The target was a DUF2000 family protein from *Actinomyces*, and the binder was a minibinder of 87 residues.

Target sequence: METVPQHVVVVVDEGLPRGVLADTVAAISIGLGAASPISGGTPLEDCDHHRVHAVSERGVPVLGAGQSVLGDVLRGALPTPDGGVVVPFPVFARRIPTFEEYRDSLAERHLKDEPLAGPGLIGPERWVRSLTGSLGLLH

Starting binder sequence: GKKESKEEVKELKERFIYELYKIVSNFAPDGDLDDDDRDAIVSTAMSAASLIMGPDDEEDLEKAYRFVASDLQEQIASFLGDEDDDQ

This is the structural model for those sequences.
């Protein structure tokens, strides 16, 4: 399938302590990598035959925002258009130890109303910029 | 592969991805991490997730998970600076 150029961004709560920001960015990055496993390019192999992906072909800008703006970004991204990926990080997920519990808990919630540590996005440039284009890089 | 096998691999991928998410989300450094350390964690996390999504059977998937989960935990321990329990 011919792909539209993908734009990747992570948006996090700029008010979080730096260690929590790092955890949040990493957690969102897990979801982004799972959703687009080839986004960084062709898989590579080391001499022990461990396969990895080259993620350096596309930078992942990390943007900062306040809670109101984080909510606006997520609400604007839902429903996700064809070719788009949304990885939310709702605050409640920090307390949930298993995927099954997360899935069940989320099914009873309105994600658009949840406090967020941040969302990550992958998608067409116009879509991603329409949601995040006014935001600044995280310090 | 047969229908049951594909469903088992999909379910296991979902569980392993969430486990990686918990590994990084439970990392709670007391101090600040610099931008380079943060970038290293991001790169490792994205690569680990990509490797989990590649295998087509449970045996290869379990091997990939053990490797990438261990590597991620080791990198996190390195950020803490004084962790010397590696037994």
């Amino acid at each position: 399938m011919e792909t539209v150029p993908q734009h990747v961004v992570v948006v996090v709560d700029e008010g979080l302590p730096r260690g929590v920001l790092a955890d949040t960015v990493a957690a969102i990055s897990i979801g982004l990598g799972a959703a687009s496993p080839i986004s960084g390019g062709t898989p590579l192999e080391d001499c022990d035959h461990h396969r990895v992906h080259a993620v350096s072909e596309r930078g992942v800008p990390v943007l900062g925002a306040g809670q109101s703006v984080l909510g606006d970004v997520l609400r604007g991204a839902l429903p996700t258009p064809d070719g788009g990926v949304v990885v939310p990080f709702p605050v409640f997920a920090r307390r949930i130890p298993t995927f099954e519990e997360y899935r069940d808990s989320l099914a009873e919630r309105h994600l658009k109303d949840e406090p967020l540590a941040g969302p990550g996005l992958i998608g067409p440039e116009r879509w991603v910029r329409s949601l995040t284009g006014s935001l600044g890089l995280l310090h | 592969g047969k229908k049951e096998s594909k469903e088992e691999v999909k379910e296991l991928k979902e569980r392993f991805i969430y486990e990686l998410y918990k590994i990084v989300s439970n990392f709670a450094p007391d101090g600040d991490l610099d931008d380079d350390d943060r970038d290293a964690i991001v790169s490792t996390a994205m690569s680990a997730a990509s490797l989990i999504m590649g295998p087509d059977d449970e045996e290869d998937l379990e091997k990939a998970y053990r490797f990438v989960a261990s590597d991620l935990q080791e990198q996190i321990a390195s950020f803490l600076g004084d962790e010397d329990d590696d037994q």

Every structure and every shift in binding described here was computed by a model that scores predicted interfaces; none was measured.

## Round 1: I17F and F27Y

Two changes were made in the first helix of the starting design, which served as the first current lead. Ile17 of the binder packed against Ala34 of the target, and binder Phe27 lay against target Asp23. I17F enlarged the first side chain and made it aromatic; F27Y added a hydroxyl to the second. The thing to know about this pair is that it was predicted to weaken the interaction with the target greatly, so the lead was kept. The model no longer placed the binder with confidence, leaving no new contacts to read. One possible reason is that phenylalanine was too bulky beside Ala34, but the two changes were not separated.

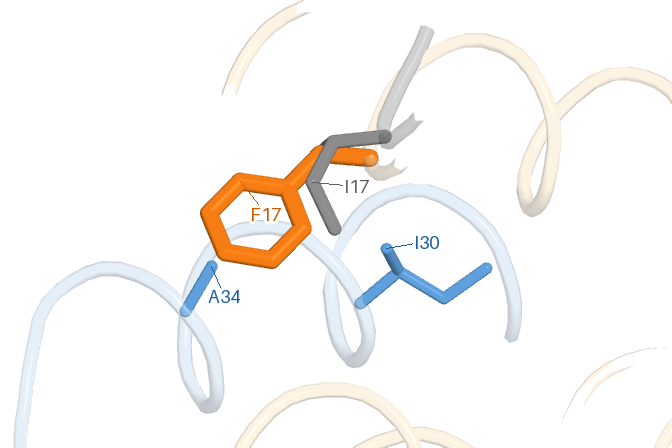
Close-up of I17F, with the old side chain in gray, the new one in orange and target residues Ile30 and Ala34 in blue. Dashes in these pictures mark polar contacts in a single prediction; the text goes by what most predictions agree on, which may be fewer bonds.

## Round 2: P29S

Pro29, near the end of the binder's first helix, rested on target Gly19. P29S replaced it with a smaller, polar side chain. Judged against the current lead, P29S was predicted to confer greatly diminished binding to the target, and it was not carried forward. No reliable placement of the variant emerged. The likeliest reading is that serine gave up nonpolar surface that proline had offered here.

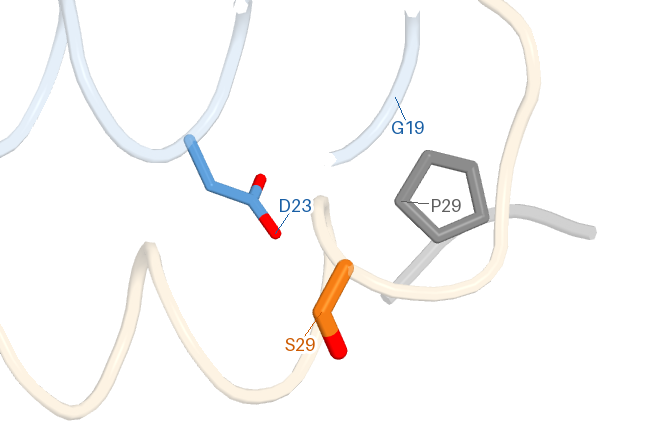
Close-up of P29S, with the variant laid onto the earlier design's pose and target residues Gly19 and Asp23 shown.

## Round 3: M53Q

Met53, in the second helix of the binder, packed on Ala34 and Pro37 of the target. M53Q kept a side chain of similar length but exchanged a nonpolar one for a polar amide. Predicted consequence of M53Q: severely weakened binding, and the lead stood. The interface could not be modelled with confidence. Because the two side chains are close in size, the loss probably reflects polarity, glutamine being a poorer partner for alanine and proline.

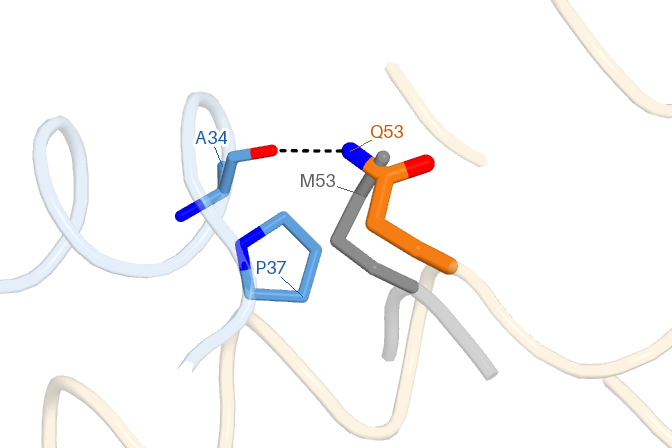
Close-up of M53Q, with target residues Ala34 and Pro37 shown.

## Round 4: V24F and L51V

Val24, in the first helix, packed on target Ala26 and Ala27. Leu51, in the second, made only slight contact with Arg51 of the target. V24F introduced a large aromatic ring, while L51V trimmed a side chain at the margin. The thing to know about this combination is that it was expected to weaken the interaction with the target by a wide margin; the lead was unchanged. The modelled complex lost its definition. Phenylalanine may have been too large beside the two alanines, although L51V cannot be excluded as a contributor.

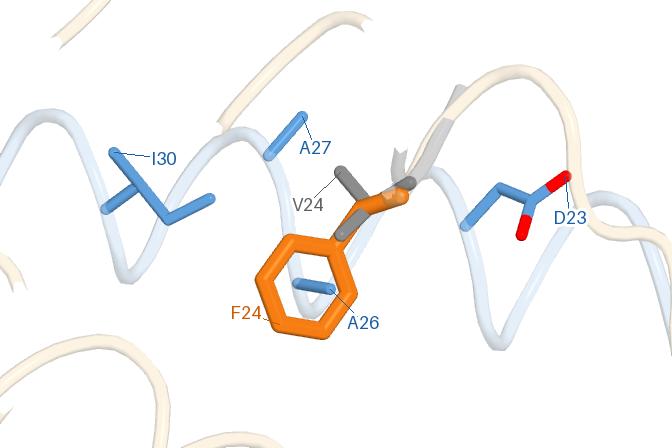
Close-up of V24F, with target residues Asp23, Ala26, Ala27 and Ile30 shown.

## Round 5: E14A

Glu14, in the first helix of the binder, lay against Phe99 of the target. E14A cut the side chain back to a methyl group, removing both its charge and its reach. Judged against the current lead, E14A was predicted to confer far poorer binding to the target, and it was set aside. The model found no dependable arrangement for the variant. Since this was a single change, the predicted loss belongs to it, and it may reflect the missing polar group.

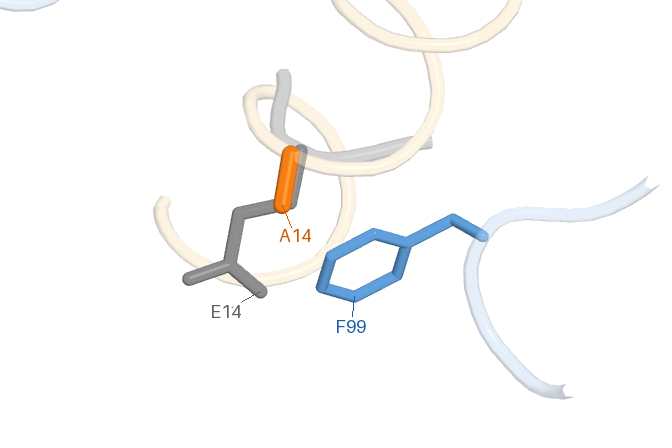
Close-up of E14A, with target residue Phe99 shown.

## Round 6: V24A, F27L and L33K

Three binder positions changed together. Val24 packed on target Ala26 and Ala27, Phe27 on Asp23, and Leu33, in the loop after the first helix, on Ala22. V24A shortened a nonpolar side chain, F27L replaced an aromatic one with an aliphatic one, and L33K brought in a positive charge. Predicted consequence of the three: heavily weakened binding, with the lead retained. Again the pose was too uncertain to interpret. Lost nonpolar contact at positions 24 and 33 is a plausible cause, but the round cannot apportion it.

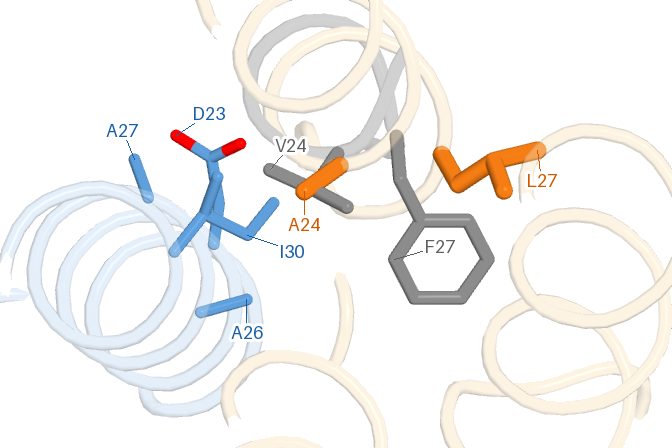
Close-up of V24A and F27L, with target residues Asp23, Ala26, Ala27 and Ile30 shown.

## Round 7: V24I, S47W and F67Y

V24I lengthened the side chain facing target Ala26 and Ala27 by one carbon. S47W put a large aromatic group in the second helix, where Ser47 had made only marginal contact with target His53 and Val55. F67Y altered a third-helix residue with no lasting contact to the target. The thing to know about this trio is that it was predicted to weaken the interaction with the target drastically, so the lead remained. No trustworthy interface was produced. The sheer size of tryptophan is one candidate explanation, but nothing here isolates it.

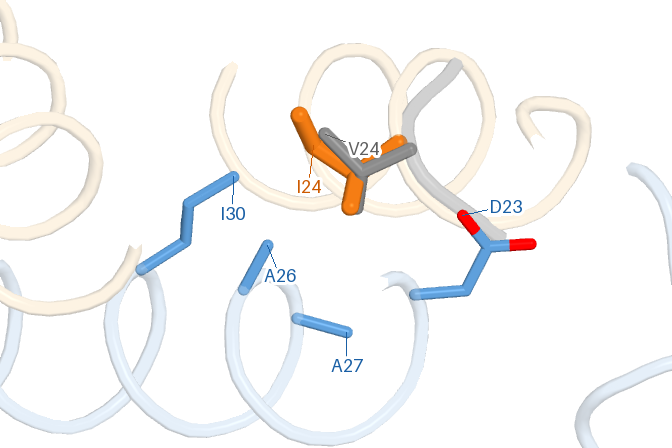
Close-up of V24I, with target residues Asp23, Ala26, Ala27 and Ile30 shown.

## Round 8: E14Q, F27K and A28R

All three changes fell in the first helix. Glu14 packed on target Phe99, Phe27 packed on Asp23, and Ala28 only grazed Asp23. E14Q removed a charge, whereas F27K and A28R each added a positive one. Judged against the current lead, the trio was predicted to confer essentially no change in binding to the target, and it was not adopted. Gln14 still packed on Phe99, the backbone of Lys27 hydrogen-bonded to Asp23, and Arg28 packed on Gly19. Elsewhere, binder Ser50 lost its hydrogen bond to the backbone of Pro37. These gains and losses may simply have offset one another.

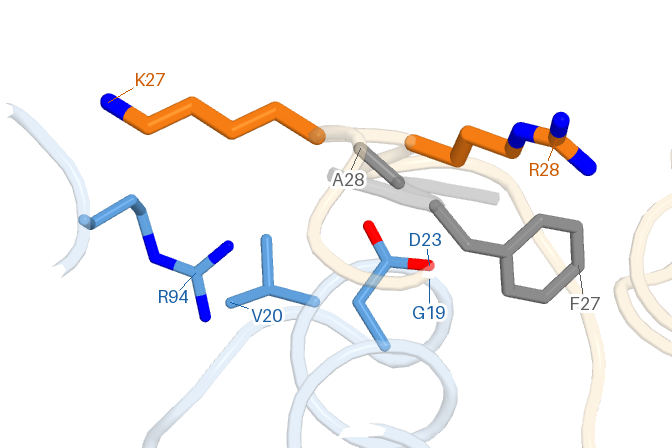
Close-up of F27K and A28R, with the old binder laid onto the new pose and target residues Gly19, Val20, Asp23 and Arg94 shown.

## Round 9: D32T

Asp32, in the loop between the binder's first two helices, packed on Arg18 of the target. D32T substituted a neutral side chain for a negatively charged one. Predicted consequence of D32T: profoundly weakened binding, and the lead held. The variant had no clearly defined pose. The natural inference is electrostatic: threonine cannot offer the positively charged arginine an opposite charge.

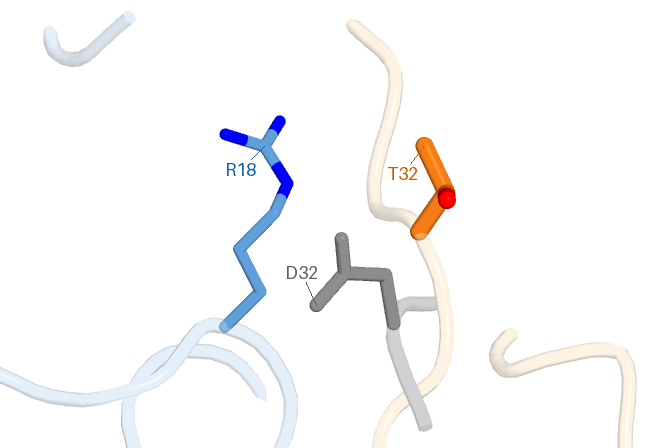
Close-up of D32T, with target residue Arg18 shown.

## Round 10: R38L

Arg38, in the second helix of the binder, only brushed target His139. R38L replaced its long, charged side chain with a compact nonpolar one. The thing to know about R38L is that it was predicted to strengthen the interaction with the target greatly, and it became the current lead. Leu38 packed on target Val62 and Leu138, and binder Leu51 now packed on His53, while Ala45 lost its contact with Ile30. A nonpolar side chain probably suited these nonpolar neighbors better than a charged one.

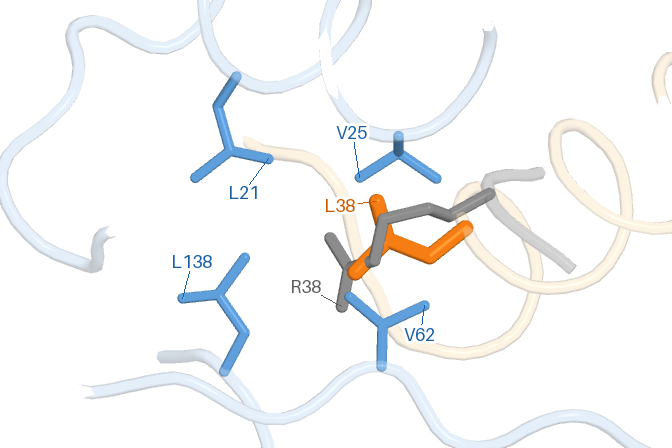
Close-up of R38L, with the old binder laid onto the new pose and target residues Leu21, Val25, Val62 and Leu138 shown.

## Round 11: Y18E and A45D

In the new lead, Tyr18 packed on target Ile96, Pro97, Thr98, Phe99 and Tyr102, and its side chain hydrogen-bonded to the backbone of Ile96. Ala45, in the second helix, packed on Ala26 and Ser29. Y18E and A45D placed a negative charge at each position. Judged against the current lead, the pair was predicted to confer vastly diminished binding to the target, and the lead stayed. Neither new residue could be placed confidently. Charge set among largely nonpolar neighbors is a reasonable explanation, though the two changes were not tested apart.

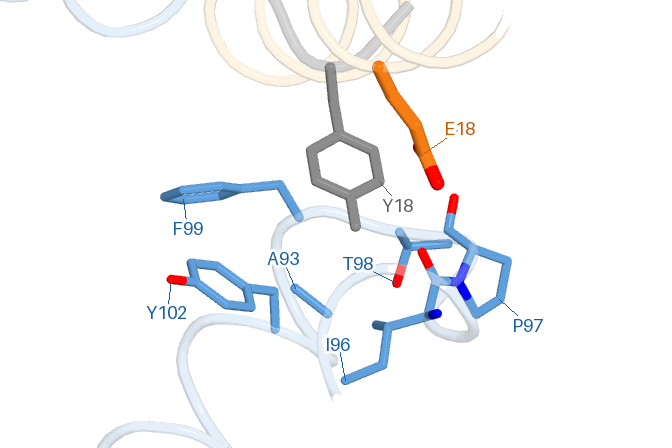
Close-up of Y18E, with the variant laid onto the earlier design's pose and target residues Ala93, Ile96, Pro97, Thr98, Phe99 and Tyr102 shown.

## Round 12: D35N

Asp35, at the start of the second helix, made light contact with target Leu137, Leu138 and His139. D35N preserved its approximate size but removed its charge. Predicted consequence of D35N: much weakened binding, so the lead was not replaced. Asn35 touched only Leu138, and lightly. Contacts also disappeared elsewhere: Tyr18 with Ile96, Pro29 with Ala22, and Met46 with Leu32. The loss of negative charge may matter, but such modest local contacts do not fully account for so large an effect.

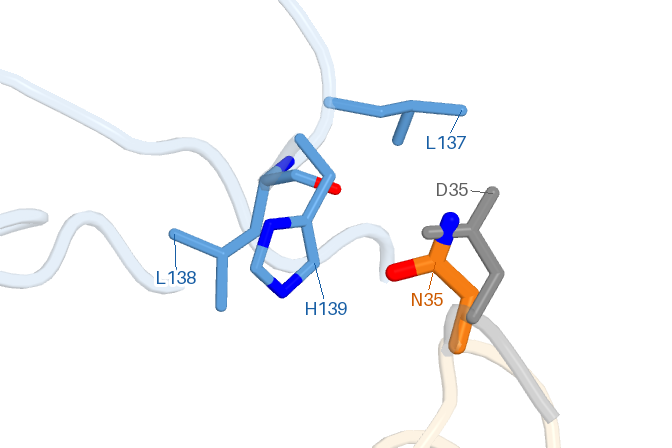
Close-up of D35N, with target residues Leu137, Leu138 and His139 shown.

## Round 13: Y21Q and S47G

Tyr21, in the first helix, packed on target Ala27, while Ser47, in the second, made slight contact with Gly40 and Ser56. Y21Q exchanged an aromatic side chain for a flexible amide, and S47G removed a side chain altogether. The thing to know about this pair is that it was predicted to strengthen the interaction with the target, and it became the current lead. The Gln21 side chain hydrogen-bonded to the backbone of Ala27 and packed on Ala27 and Ile30. Gly47 had no lasting contact. Lys22 gained hydrogen bonds to the backbone of Ala93 and Arg94, and Ile17 packed on Ile30, while Pro29 lost Ala22. The contacts point towards glutamine's hydrogen-bonding ability, without proving that S47G was neutral.

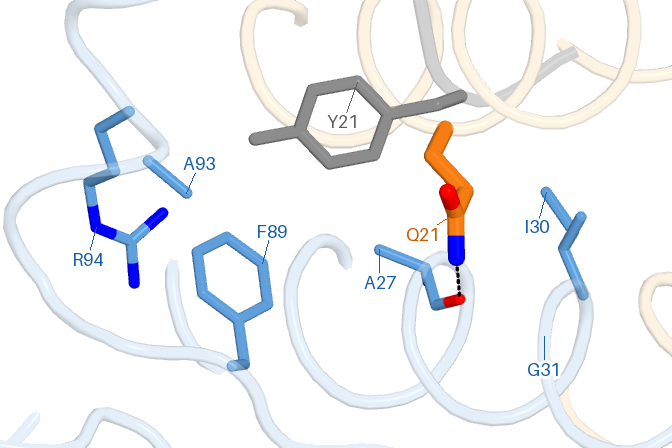
Close-up of Y21Q, with target residues Ala27, Ile30, Gly31, Phe89, Ala93 and Arg94 shown.

## Round 14: E11L, Y18I and K22Q

Glu11 had no steady contact with the target. Tyr18 packed on Ile96, Pro97, Thr98, Phe99 and Tyr102 and hydrogen-bonded to the backbone of Ile96, and the Lys22 side chain hydrogen-bonded to the backbone of Ala93, Arg94 and Ile96. E11L and Y18I introduced aliphatic side chains, and K22Q a shorter, neutral one. Judged against the current lead, the trio was predicted to confer diminished binding to the target, and it was dropped. Ile18 packed only on Phe99, Gln22 only on Pro97, and Glu14 lost Phe99. The missing hydrogen bonds and aromatic contact probably contributed, in unknown proportion.

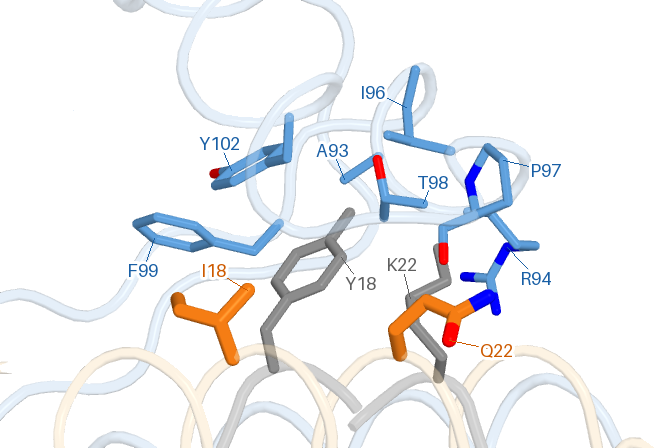
Close-up of Y18I and K22Q, with target residues Ala93, Arg94, Ile96, Pro97, Thr98, Phe99 and Tyr102 shown.

## Round 15: E14S and D34S

Glu14 again packed on target Phe99, and Asp34, in the loop, had no steady contact with the target. E14S and D34S replaced both acidic residues with small, neutral, polar ones. Predicted consequence of the pair: binding preserved at about the same level, with the lead unchanged. Ser14 still packed on Phe99, and Ser34 remained without a steady partner. The retained contact suggests that a negative charge was not essential at position 14.

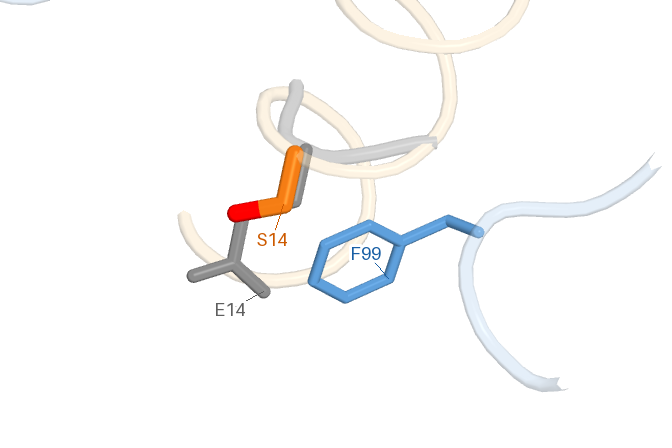
Close-up of E14S, with target residue Phe99 shown.

## Round 16: E11L, V24I and D35E

Glu11 lacked a steady target contact, Val24 packed on Ala26, Ala27 and Ile30, and Asp35 lightly touched Leu138. E11L added a nonpolar side chain, V24I a slightly larger one, and D35E a longer one with the same charge. The thing to know about this trio is that it was predicted to leave the strength of the interaction with the target about where it was, and the lead remained. Leu11 packed on Phe99, Ile24 on Asp23 and Ile30, and Glu35 lightly touched Leu137, while Pro29 lost Gly19. New and lost contacts may have balanced.

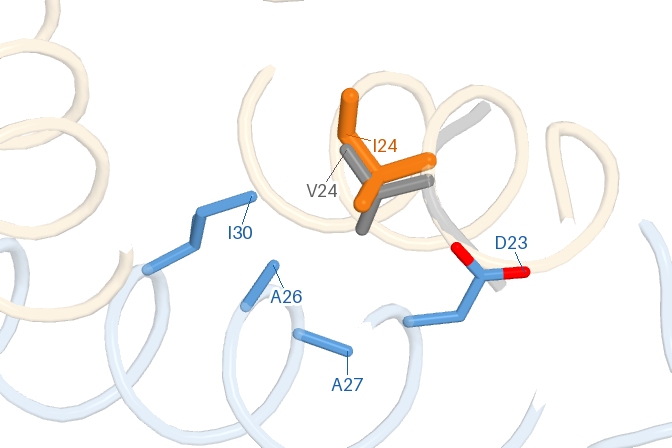
Close-up of V24I, with target residues Asp23, Ala26, Ala27 and Ile30 shown.

## Round 17: A28L, P29L and A49G

Ala28 barely met target Asp23, Pro29 packed on Gly19, and Ala49, in the second helix, packed on Ile30, Gly33 and Ala34. A28L and P29L supplied larger, flexible nonpolar side chains, while A49G removed a methyl group. Judged against the current lead, the trio was predicted to confer improved binding to the target, and it was carried forward. Leu28 packed on Ala22 and Asp23, and Leu29 on Val20 and Asp23; Gly49 kept only faint contacts. Ser25 gained a hydrogen bond to Asp23, the backbone of Leu33 one to Arg18, and Leu38 packed on Leu21. Val24 lost Ala26 and Ala27, and Leu33 lost Ala22. Added nonpolar surface at positions 28 and 29 is the likeliest benefit, but the share due to each change is unresolved.

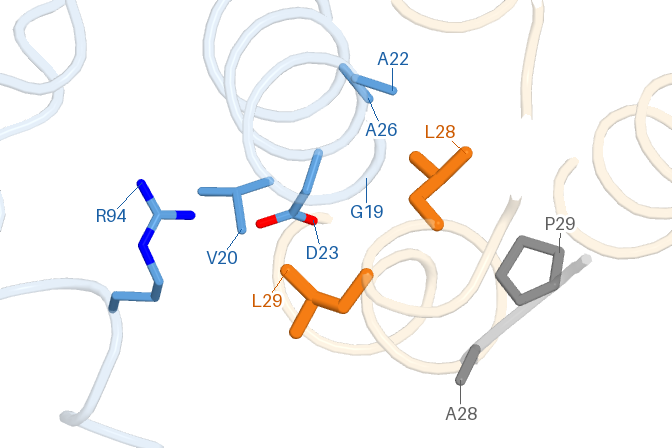
Close-up of P29L and A28L, with the old binder laid onto the new pose and target residues Gly19, Val20, Ala22, Asp23, Ala26 and Arg94 shown.

## The design after the last round

The overall best was the round 17 design, carrying R38L, Y21Q, S47G, A28L, P29L and A49G. It was predicted to bind far better than the starting design, through a confidently modelled interface.

Final binder sequence: GKKESKEEVKELKERFIYELQKIVSNFLLDGDLDDDDLDAIVSTAMGAGSLIMGPDDEEDLEKAYRFVASDLQEQIASFLGDEDDDQ

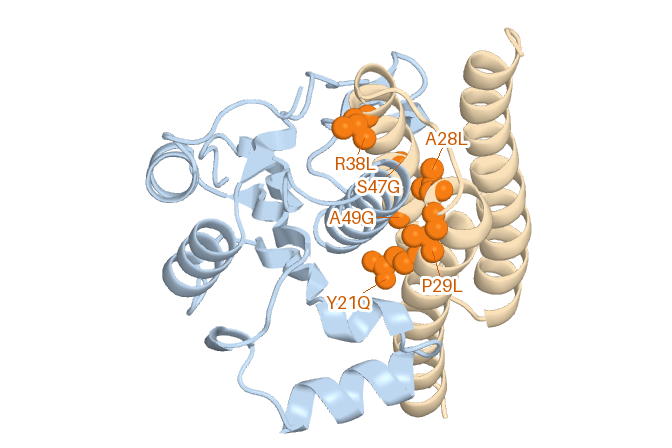
The whole final complex, with the target in pale blue, the binder in pale orange and the side chains that differ from the start as orange spheres.

## What this target wants from a binder

The predictions favored a first helix that combined nonpolar packing with well-placed hydrogen bonds. At position 18, tyrosine met the target's Ile96 to Tyr102 stretch and bonded to its backbone; glutamate and isoleucine both accompanied losses, always alongside other changes. Lysine at 22 and glutamine at 21 supplied further hydrogen bonds to the target backbone. Position 14, facing Phe99, appeared to accept glutamate, glutamine or serine, but not alanine.

Around target Val20 to Asp23, leucines at 28 and 29 were favored as a pair, whereas serine at 29 was strongly disfavored. At 24, valine was the safe choice. Isoleucine was tolerated in one combination and failed in another, while phenylalanine and alanine appeared only in losing combinations.

Negative charge was favored near target Arg18. Threonine at 32 and asparagine at 35 were each predicted to be very costly, and in the final model Asp32 and Asp35 both formed salt bridges with that arginine. Glutamate at 35 was tolerated in combination.

On the second helix, the clearest single gain came from leucine at 38 in place of arginine, and methionine at 53 was strongly preferred to glutamine. The predictions therefore advise against placing polar side chains where the target offers nonpolar surface, removing acids near Arg18, or giving up the contacts of Tyr18 and Lys22.